The target was a bacterial noncanonical pyrimidine nucleotidase of the YjjG family.

Target sequence: MSDLKPKFIYFDLDDTLLDHKKAEQNGLKDVHRHFEEFNDISLDSLIATYHTINKGLWEEYGRGEIDRHILHRRRFEETFIELGISAALYEEAGKVYMNYYRNHWEWIAGAEEAFDRIRATYNVGIITNGFAETQWMKIKQFGFEEMVSQIVISEEIGVMKPHPKIFDHSTELVGIERSDILYVGDSLTSDVEGGKAAGWKVAWYTSNPDKKGIELADIVFNDFEELIDRIKA

Starting nanobody, numbered sequentially along the chain: EVQLVESGGGLVQPGGSLRLSCAASGRVNLLNAMGWFRQAPGQEREFVALIKNFSGRTDYSDSAKGRFTISRDNAKNTVYLQMNSLKPEDTGVYFCAAIRYIRDLYVYWGQGTQVTVSS

Modelled complex:
């Protein structure tokens, strides 16, 4: 394994720097507690059903088949139908979820310290899939505007990672050689495959690496100290 | 917070040269570009030259092309404007600008330095 000396580092936000999965689960726990209709339905059933449906909807959204309003409606509407709960509750469930979800945002363990060390040595930016309003709330809450030189949000670009356009746009913002850009992210598809296809170097944050990702990524790590050692931050 | 300190202005004859400097301090690593604007009496502030922080690419107004050169010393966080073949029309206050573009454009301004071109 060779050390990397990038000239610019882009970070994914959710599940790389911020613990979106934990916030989502806690937000769903609050939805579960909020509605009496869940008295005979386990939290685990709600979480599993929501994750299956939401994943599929994000794939449809990424392909341009549905818009954000349809996604926001259907993720609760379809989840409630599958669980035998009135779909008419979807609008209230969406509002309850979003209010609680945004109260559960936290750094991934070790990520804040590592990010501060890395940005003391390297110029850094953020690329994130998500809706502009939500991602800007995260960015403001955690002070990222004061930490990075570039912020790229998929909704503002009109395409999501791994679509080449978002990576091409992000490359142009920095204006250096593609092989001098390191991308740090957790998603095999959005971050690893997308970043490698753009000609970037990629550091894959995962506790469960698979053969494809190990062969593609330039760095595979589950401890931010490993990343720091590999880029000599 | 970014602070900008200009220097290098003065009185010069037509055809002469001046070199302006702008030293940046504070959160300079967050900036996207630095450059120069100028303002003649009774006129609006106008763009002169820009240099991008990461790529080093430069952009010039039509009136500056061929006569002015913008450059950057990254170690000193200082941007220079070399002004050659100066004309009376170049007279004005020259402001250093530091540009940050995240969602909205933010421009930090220096206090300005006077350039006077007269016989």
């Amino acid at each position: 394994m060779s050390d990397l000396k990038p000239k610019f580092i882009y970070f994914d936000l959710d599940d790389t720097l911020l613990d979106h999965k934990k916030a989502e689960q806690n937000g769903l726990k609050d939805v579960h507690r909020h509605f009496e209709e869940f008295n005979d339905i386990s939290l685990d059933s709600l979480i599993a059903t929501y994750h299956t449906i939401n994943k599929g909807l994000w794939e449809e959204y990424g392909r341009g088949e549905i818009d954000r309003h349809i996604l926001h409606r259907r993720r609760f509407e379809e989840t409630f139908i599958e669980l035998g709960i009135s779909a008419a509750l979807y609008e209230e469930a969406g509002k309850v979820y979003m209010n609680y979800y945004r109260n559960h945002w936290e750094w991934i363990a070790g990520a804040e310290e590592a990010f501060d060390r890395i940005r003391a040595t390297y110029n850094v930016g953020i690329i994130t899939n998500g809706f502009a309003e939500t991602q800007w709330m995260k960015i403001k809450q955690f002070g990222f505007e004061e930490m990075v030189s570039q912020i790229v949000i998929s909704e503002e670009i009109g395409v999501m990672k791994p679509h080449p356009k978002i990576f091409d746009h992000s490359t142009e913002l920095v204006g250096i050689e593609r092989s001098d850009i390191l991308y740090v992210g957790d998603s095999l598809t959005s971050d690893v495959e997308g970043g490698k296809a753009a000609g970037w170097k990629v550091a894959w944050y995962t506790s469960n690496p698979d053969k494809k990702g190990i062969e593609l990524a330039d760095i595979v790590f589950n401890d931010f100290e490993e990343l720091i050692d590999r880029i000599k931050a | 917070e970014v602070q900008l300190v200009e220097s290098g202005g003065g009185l010069v004859q037509p055809g002469g040269s001046l070199r302006l400097s702008c030293a940046a301090s504070g959160r300079v690593n967050l900036l996207n570009a630095m450059g120069w604007f100028r303002q003649a009496p009774g006129q609006e502030r106008e763009f002169v030259a820009l240099i991008k922080n990461f790529s080093g690419r430069t952009d010039y107004s039509d009136s500056a092309k061929g006569r002015f050169t913008i450059s950057r010393d990254n170690a000193k966080n200082t941007v220079y404007l070399q002004m050659n073949s100066l004309k009376p029309e170049d007279t004005g206050v020259y402001f250093c600008a530091a540009i940050r573009y995240i969602r909205d454009l933010y421009v930090y301004w220096g206090q300005g330095t006077q350039v006077t071109v007269s016989s």

All structures and effects on binding were computed predictions, not measurements.

The first candidate carried R100H in the binder's CDR3, where arginine had hydrogen-bonded to the backbone of target E145. Per the model, R100H probably lowered affinity, so the starting design remained the running best. The variant could not be placed reliably on the target; perhaps the shorter histidine reached that backbone poorly in this setting.

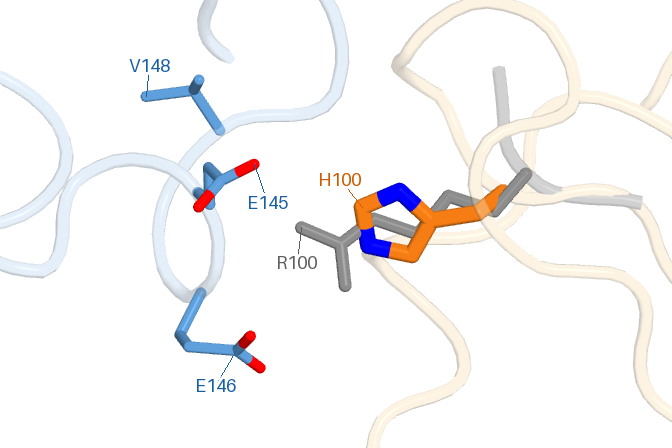
R100H overlaid on the earlier pose, with the old side chain gray, the new one orange, and target E145, E146 and V148 blue. In every panel, a dashed line is a polar contact in that particular model; some don't hold up in repeat predictions, and the text doesn't count them.

Next came R27N+N29R+F54M. In CDR1, R27 had formed a salt bridge with target E146, while N29 only grazed the surface. In CDR2, F54 had rested against target F8, N123, S149 and V174. Predicted affinity increased greatly, and this candidate became the running best.

N27 now hydrogen-bonded to the backbone of target E146. R29 bonded to target N123 and the backbones of A120 and T121, and M54 nestled among target K7, F8, N123, V174 and I176. Arginine's reach and methionine's flexibility plausibly improved the fit, though this comparison could not separate the three mutations.

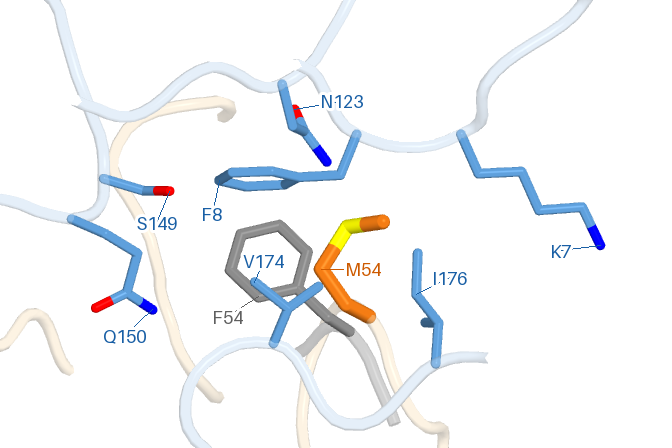
F54M beside target K7, F8, N123, V174 and I176.

R29S+I102R changed that new arginine along with CDR3's I102, which lay against target W136, E145 and V148 through I151. Binding was expected to be much weaker than the running best's. No dependable binding arrangement emerged. Serine probably fell short of arginine's partners, while a long, charged residue at 102 may have suited the partly nonpolar patch poorly.

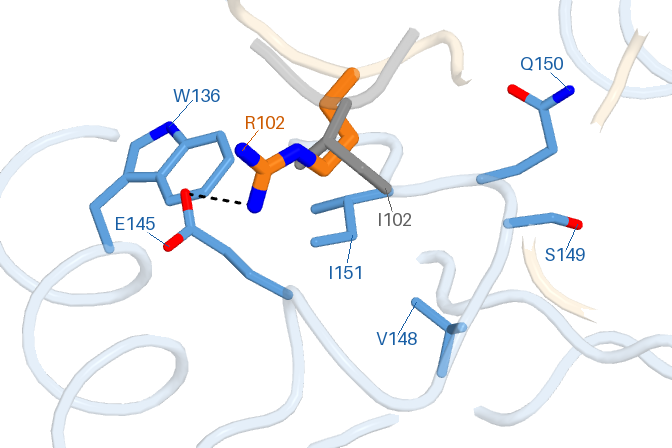
I102R beside target W136, E145 and V148 through I151.

R29N+M54F+I102V restored two starting residues, facing target A120, T121 and N123 and the F8 patch respectively, and trimmed a carbon from the side chain against target I151. In the prediction, these mutations severely undermined the interaction. The new contacts were uncertain, but lost hydrogen bonds and looser packing could both have contributed.

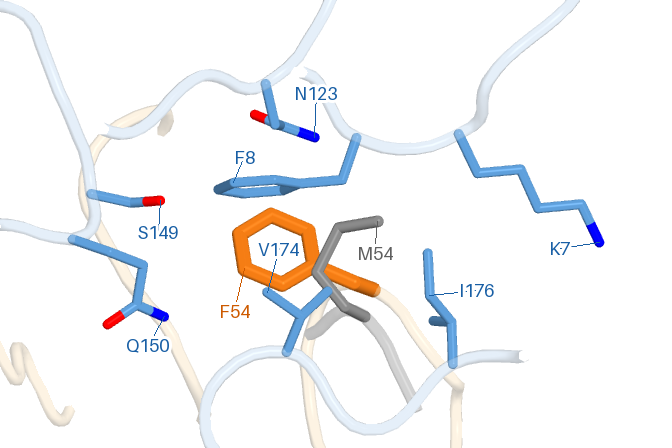
M54F beside target K7, F8, N123, V174 and I176.

S55N enlarged a CDR2 serine that touched target G175. The predicted change in binding was negligible, and serine was kept. N55 preserved the contact and added a hydrogen bond to the G175 backbone. Such a bond may gain little when it merely replaces bonds to water.

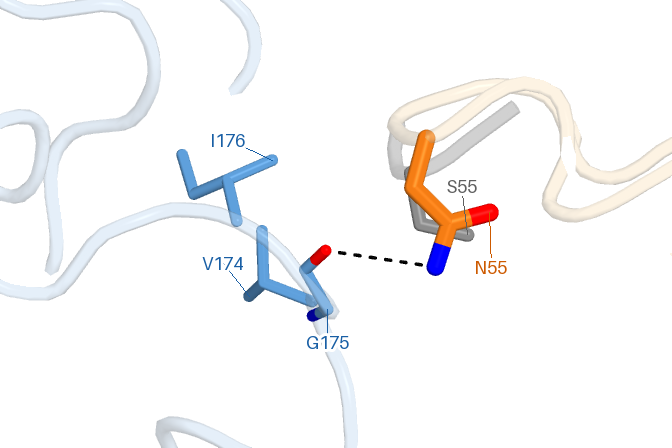
S55N beside target V174, G175 and I176.

L30I+R100H altered CDR1's L30, which contacted target E146, M147 and V148, and R100, which by now had a salt bridge to target E146 besides its E145 backbone bond. According to the model, the pair probably boosted affinity, and both mutations entered the running best.

I30 sat against target M147 and V148, while H100 kept the backbone bond without the salt bridge. The branched isoleucine may have fitted this stretch better. Histidine had fared worse alone in the starting design, so either its effect depended on its surroundings or I30 outweighed its cost.

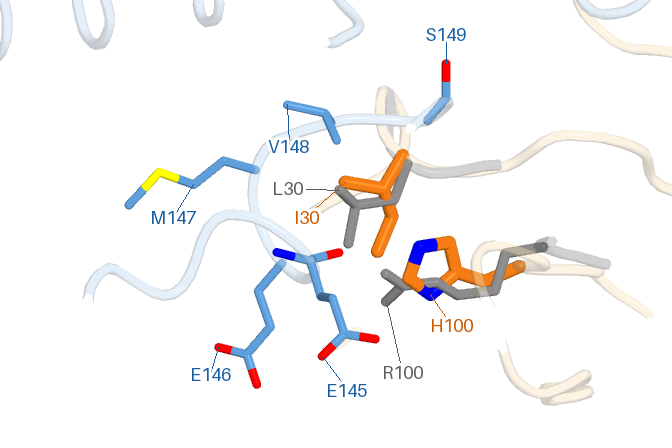
L30I+R100H beside target E145 through S149.

S55N was then tried on the updated design, where serine still touched target G175. With the running best as reference, computed affinity decreased. N55 touched G175 but made no hydrogen bond this time, perhaps leaving nothing to offset its extra bulk. A mutation tolerated in one background need not be tolerated in another.

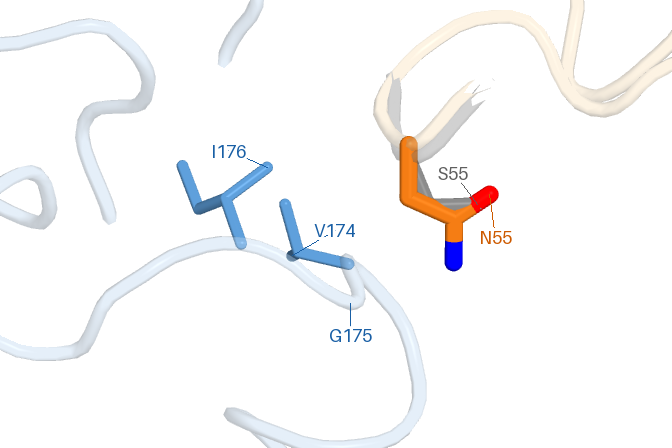
S55N near target V174, G175 and I176.

In N27D+I30L+R103L, N27 had bonded to the backbone of target E146, and I30 had touched target M147 and V148. CDR3's R103 had leaned on target W136, near the similarly charged K140. Expected binding was far weaker than the running best's, and the model found no convincing placement. Aspartate cannot donate asparagine's side-chain hydrogen bond and might have repelled target E146, though the other mutations could share the blame.

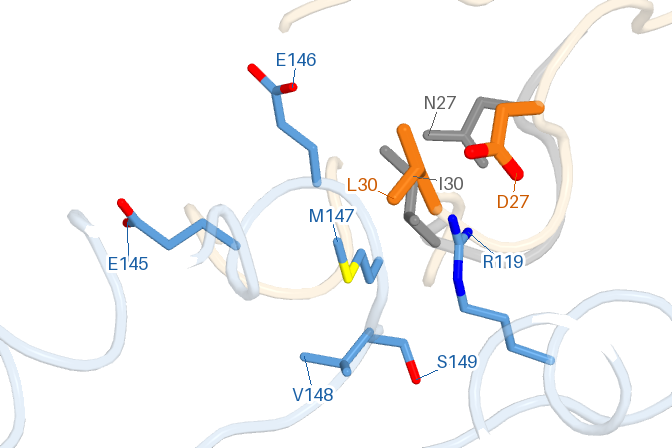
N27D+I30L overlaid on the earlier pose, with target R119 and E145 through S149.

R57L+Y101F+I102L replaced a CDR2 arginine salt-bridged to target E172, a CDR3 tyrosine that brushed target S149, and the isoleucine spanning target W136 and V148 through I151. The modelled interaction was badly undermined.

Neither L57 nor F101 held a lasting contact, and L102 touched only target V148, S149 and I151. Binder R103 also left target W136 and formed a salt bridge with E146. Leucine's different branching may have unsettled CDR3, but its effect was not isolated.

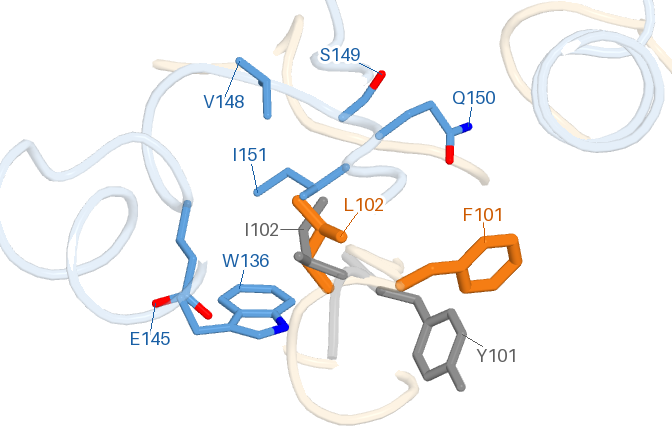
Y101F+I102L beside target W136, E145 and V148 through I151.

S55G+R57L+R103L changed the binder residues touching target G175, E172 and W136, respectively. The predicted change in binding was a large decrease. With no trustworthy structure for the complex, the cause was unclear, but any relief of repulsion between binder R103 and target K140 evidently did not compensate.

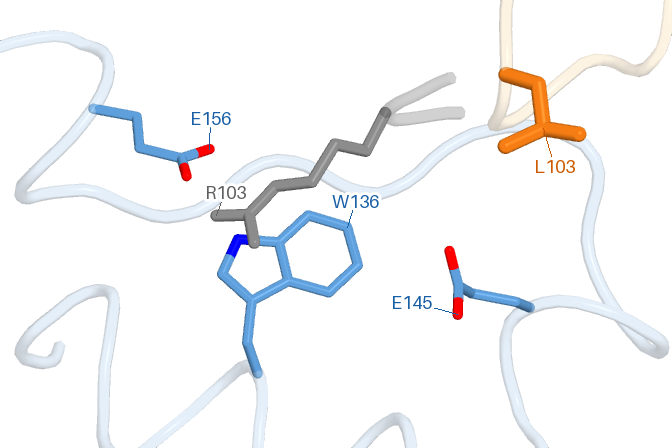
R103L overlaid on the earlier pose, with target W136, E145 and E156.

S55G alone removed the side chain next to target G175. Per the model, it probably lowered affinity sharply, and the binder's position became uncertain. Glycine may have both given up the contact and loosened CDR2. This mutation could have sufficed to explain the preceding result.

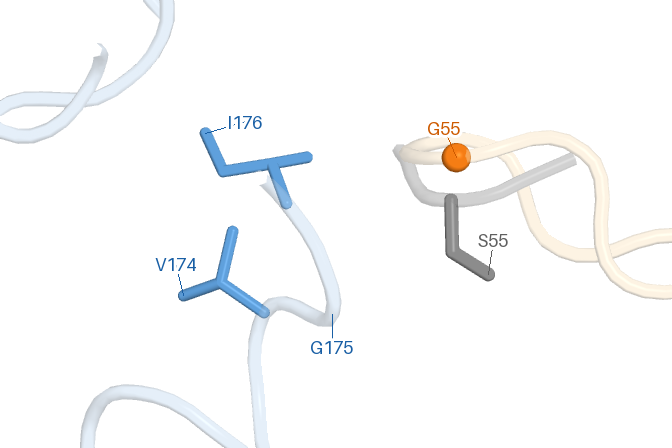
S55G overlaid on the earlier pose, with target V174, G175 and I176.

R29S alone shortened the CDR1 residue that hydrogen-bonded to target A120, T121 and N123. Relative to the running best, predicted affinity fell steeply. No reliable contacts could be assigned, but serine was probably too short to reach those partners. This single mutation gave direct support for keeping arginine.

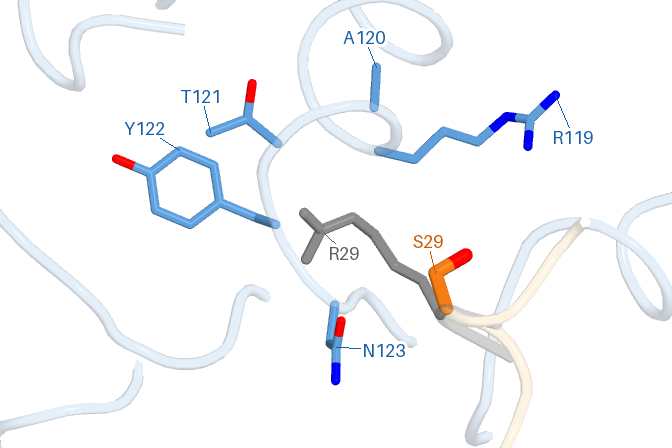
R29S overlaid on the earlier pose, with target R119 through N123.

I30F put an aromatic ring where isoleucine met target M147 and V148. This variant was expected to bind much more weakly than the running best. It had no well-defined placement, possibly because the rigid ring was too large for the space.

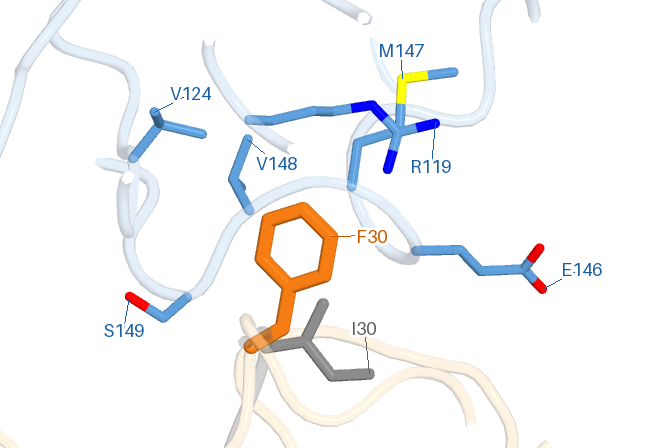
I30F overlaid on the earlier pose, with target R119, V124 and E146 through S149.

Y106K changed a CDR3 tyrosine that had no consistent contact with the target. The mutation reinforced the modelled interaction and joined the running best. K106 made no consistent contact either. Elsewhere, binder I102 gained contact with target E145, and binder R57 lost its salt bridge to target E172. These shifts did not clearly explain the gain, which may have come indirectly through loop shape or charge.

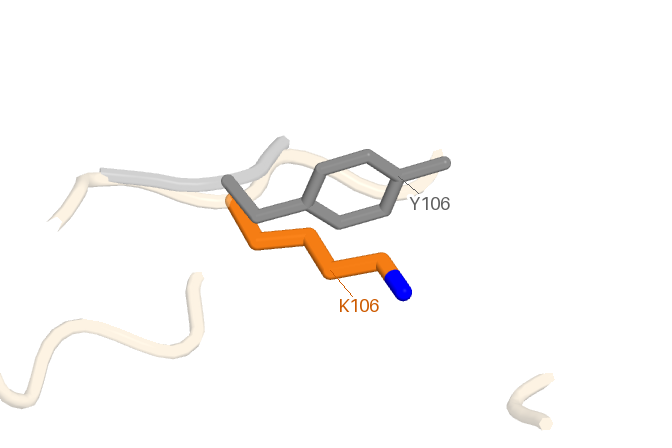
Y106K, with no target residue close enough to be drawn.

R29T+M54Q+I102P touched all three binding loops. R29 had lain along target A120 through N123, M54 on the patch around target F8, and I102 against target E145, V148, S149 and I151. The computed change in binding was a large drop, with no credible arrangement of the complex. Threonine's short reach, glutamine's polarity and proline's backbone constraint were all plausible causes.

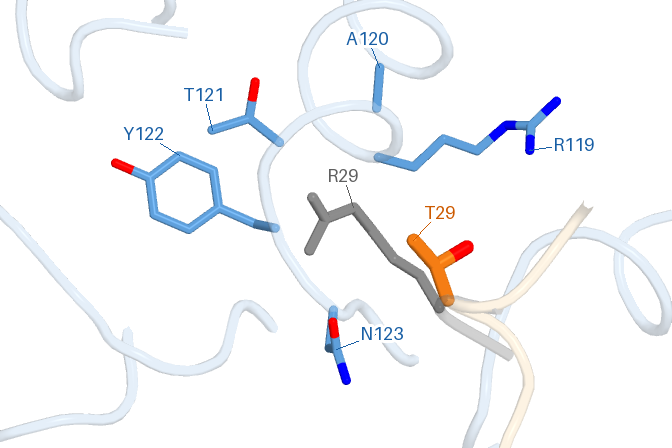
R29T overlaid on the earlier pose, with target R119 through N123.

I30L restored leucine at the position facing target M147 and V148. The model indicated that it probably lowered affinity, so isoleucine stayed. L30 kept both contacts and also touched target E146, suggesting that shape mattered more than touching additional residues. It also suggested that L30I had contributed to the earlier gain from L30I+R100H.

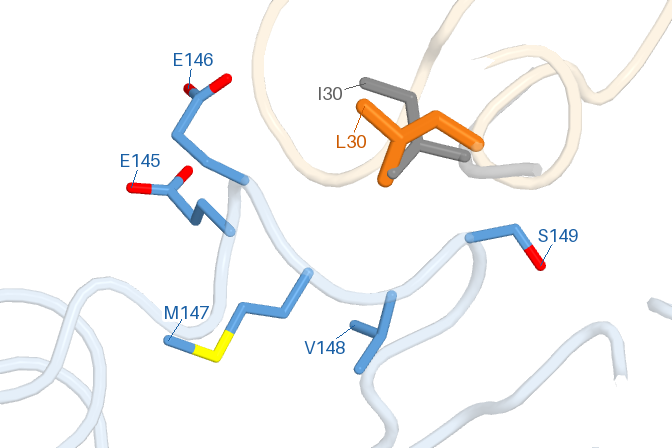
I30L beside target E145 through S149.

The best design overall carried R27N+N29R+L30I+F54M+R100H+Y106K. Its interface was modelled with confidence, and it was predicted to bind far better than the starting nanobody.

Final sequence: EVQLVESGGGLVQPGGSLRLSCAASGNVRILNAMGWFRQAPGQEREFVALIKNMSGRTDYSDSAKGRFTISRDNAKNTVYLQMNSLKPEDTGVYFCAAIHYIRDLKVYWGQGTQVTVSS

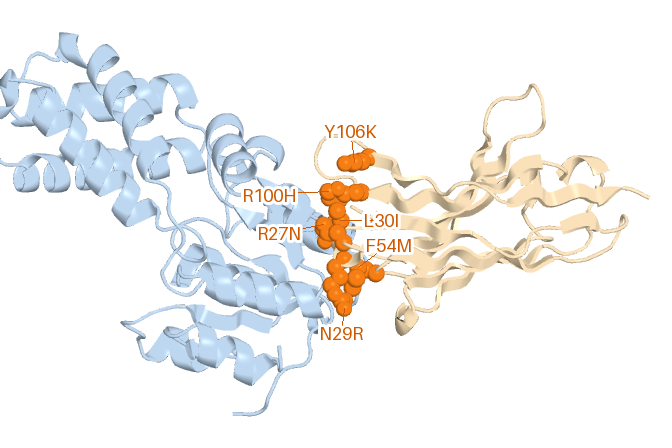
The final complex, with the target pale blue, the binder pale orange, and side chains that differ from the start as orange spheres.

Overall, the predictions favored a binder that hydrogen-bonded to this target's exposed backbone and covered the nonpolar patches nearby. Single mutations supported a long hydrogen-bond donor, arginine, at binder position 29 for target A120 and T121; isoleucine at 30 for target M147 and V148; a small serine at 55 beside target G175; and lysine over tyrosine at 106, outside the direct contacts.

Evidence came only from combined mutations for a neutral amide at 27 by target E146, flexible methionine at 54 on the target's F8 patch, isoleucine at 102 against target V148 and I151, and arginine at 103 by target W136 and E156. Binder N32 and H100 added backbone bonds, but N32 was never varied and H100 showed no benefit alone.

The predictions argued against shortening residue 29, placing leucine or phenylalanine at 30, or using glycine or asparagine at 55, and every combination that replaced I102 fared much worse. Salt bridges to target E146 and E172 appeared dispensable, since the design improved through steps that lost them.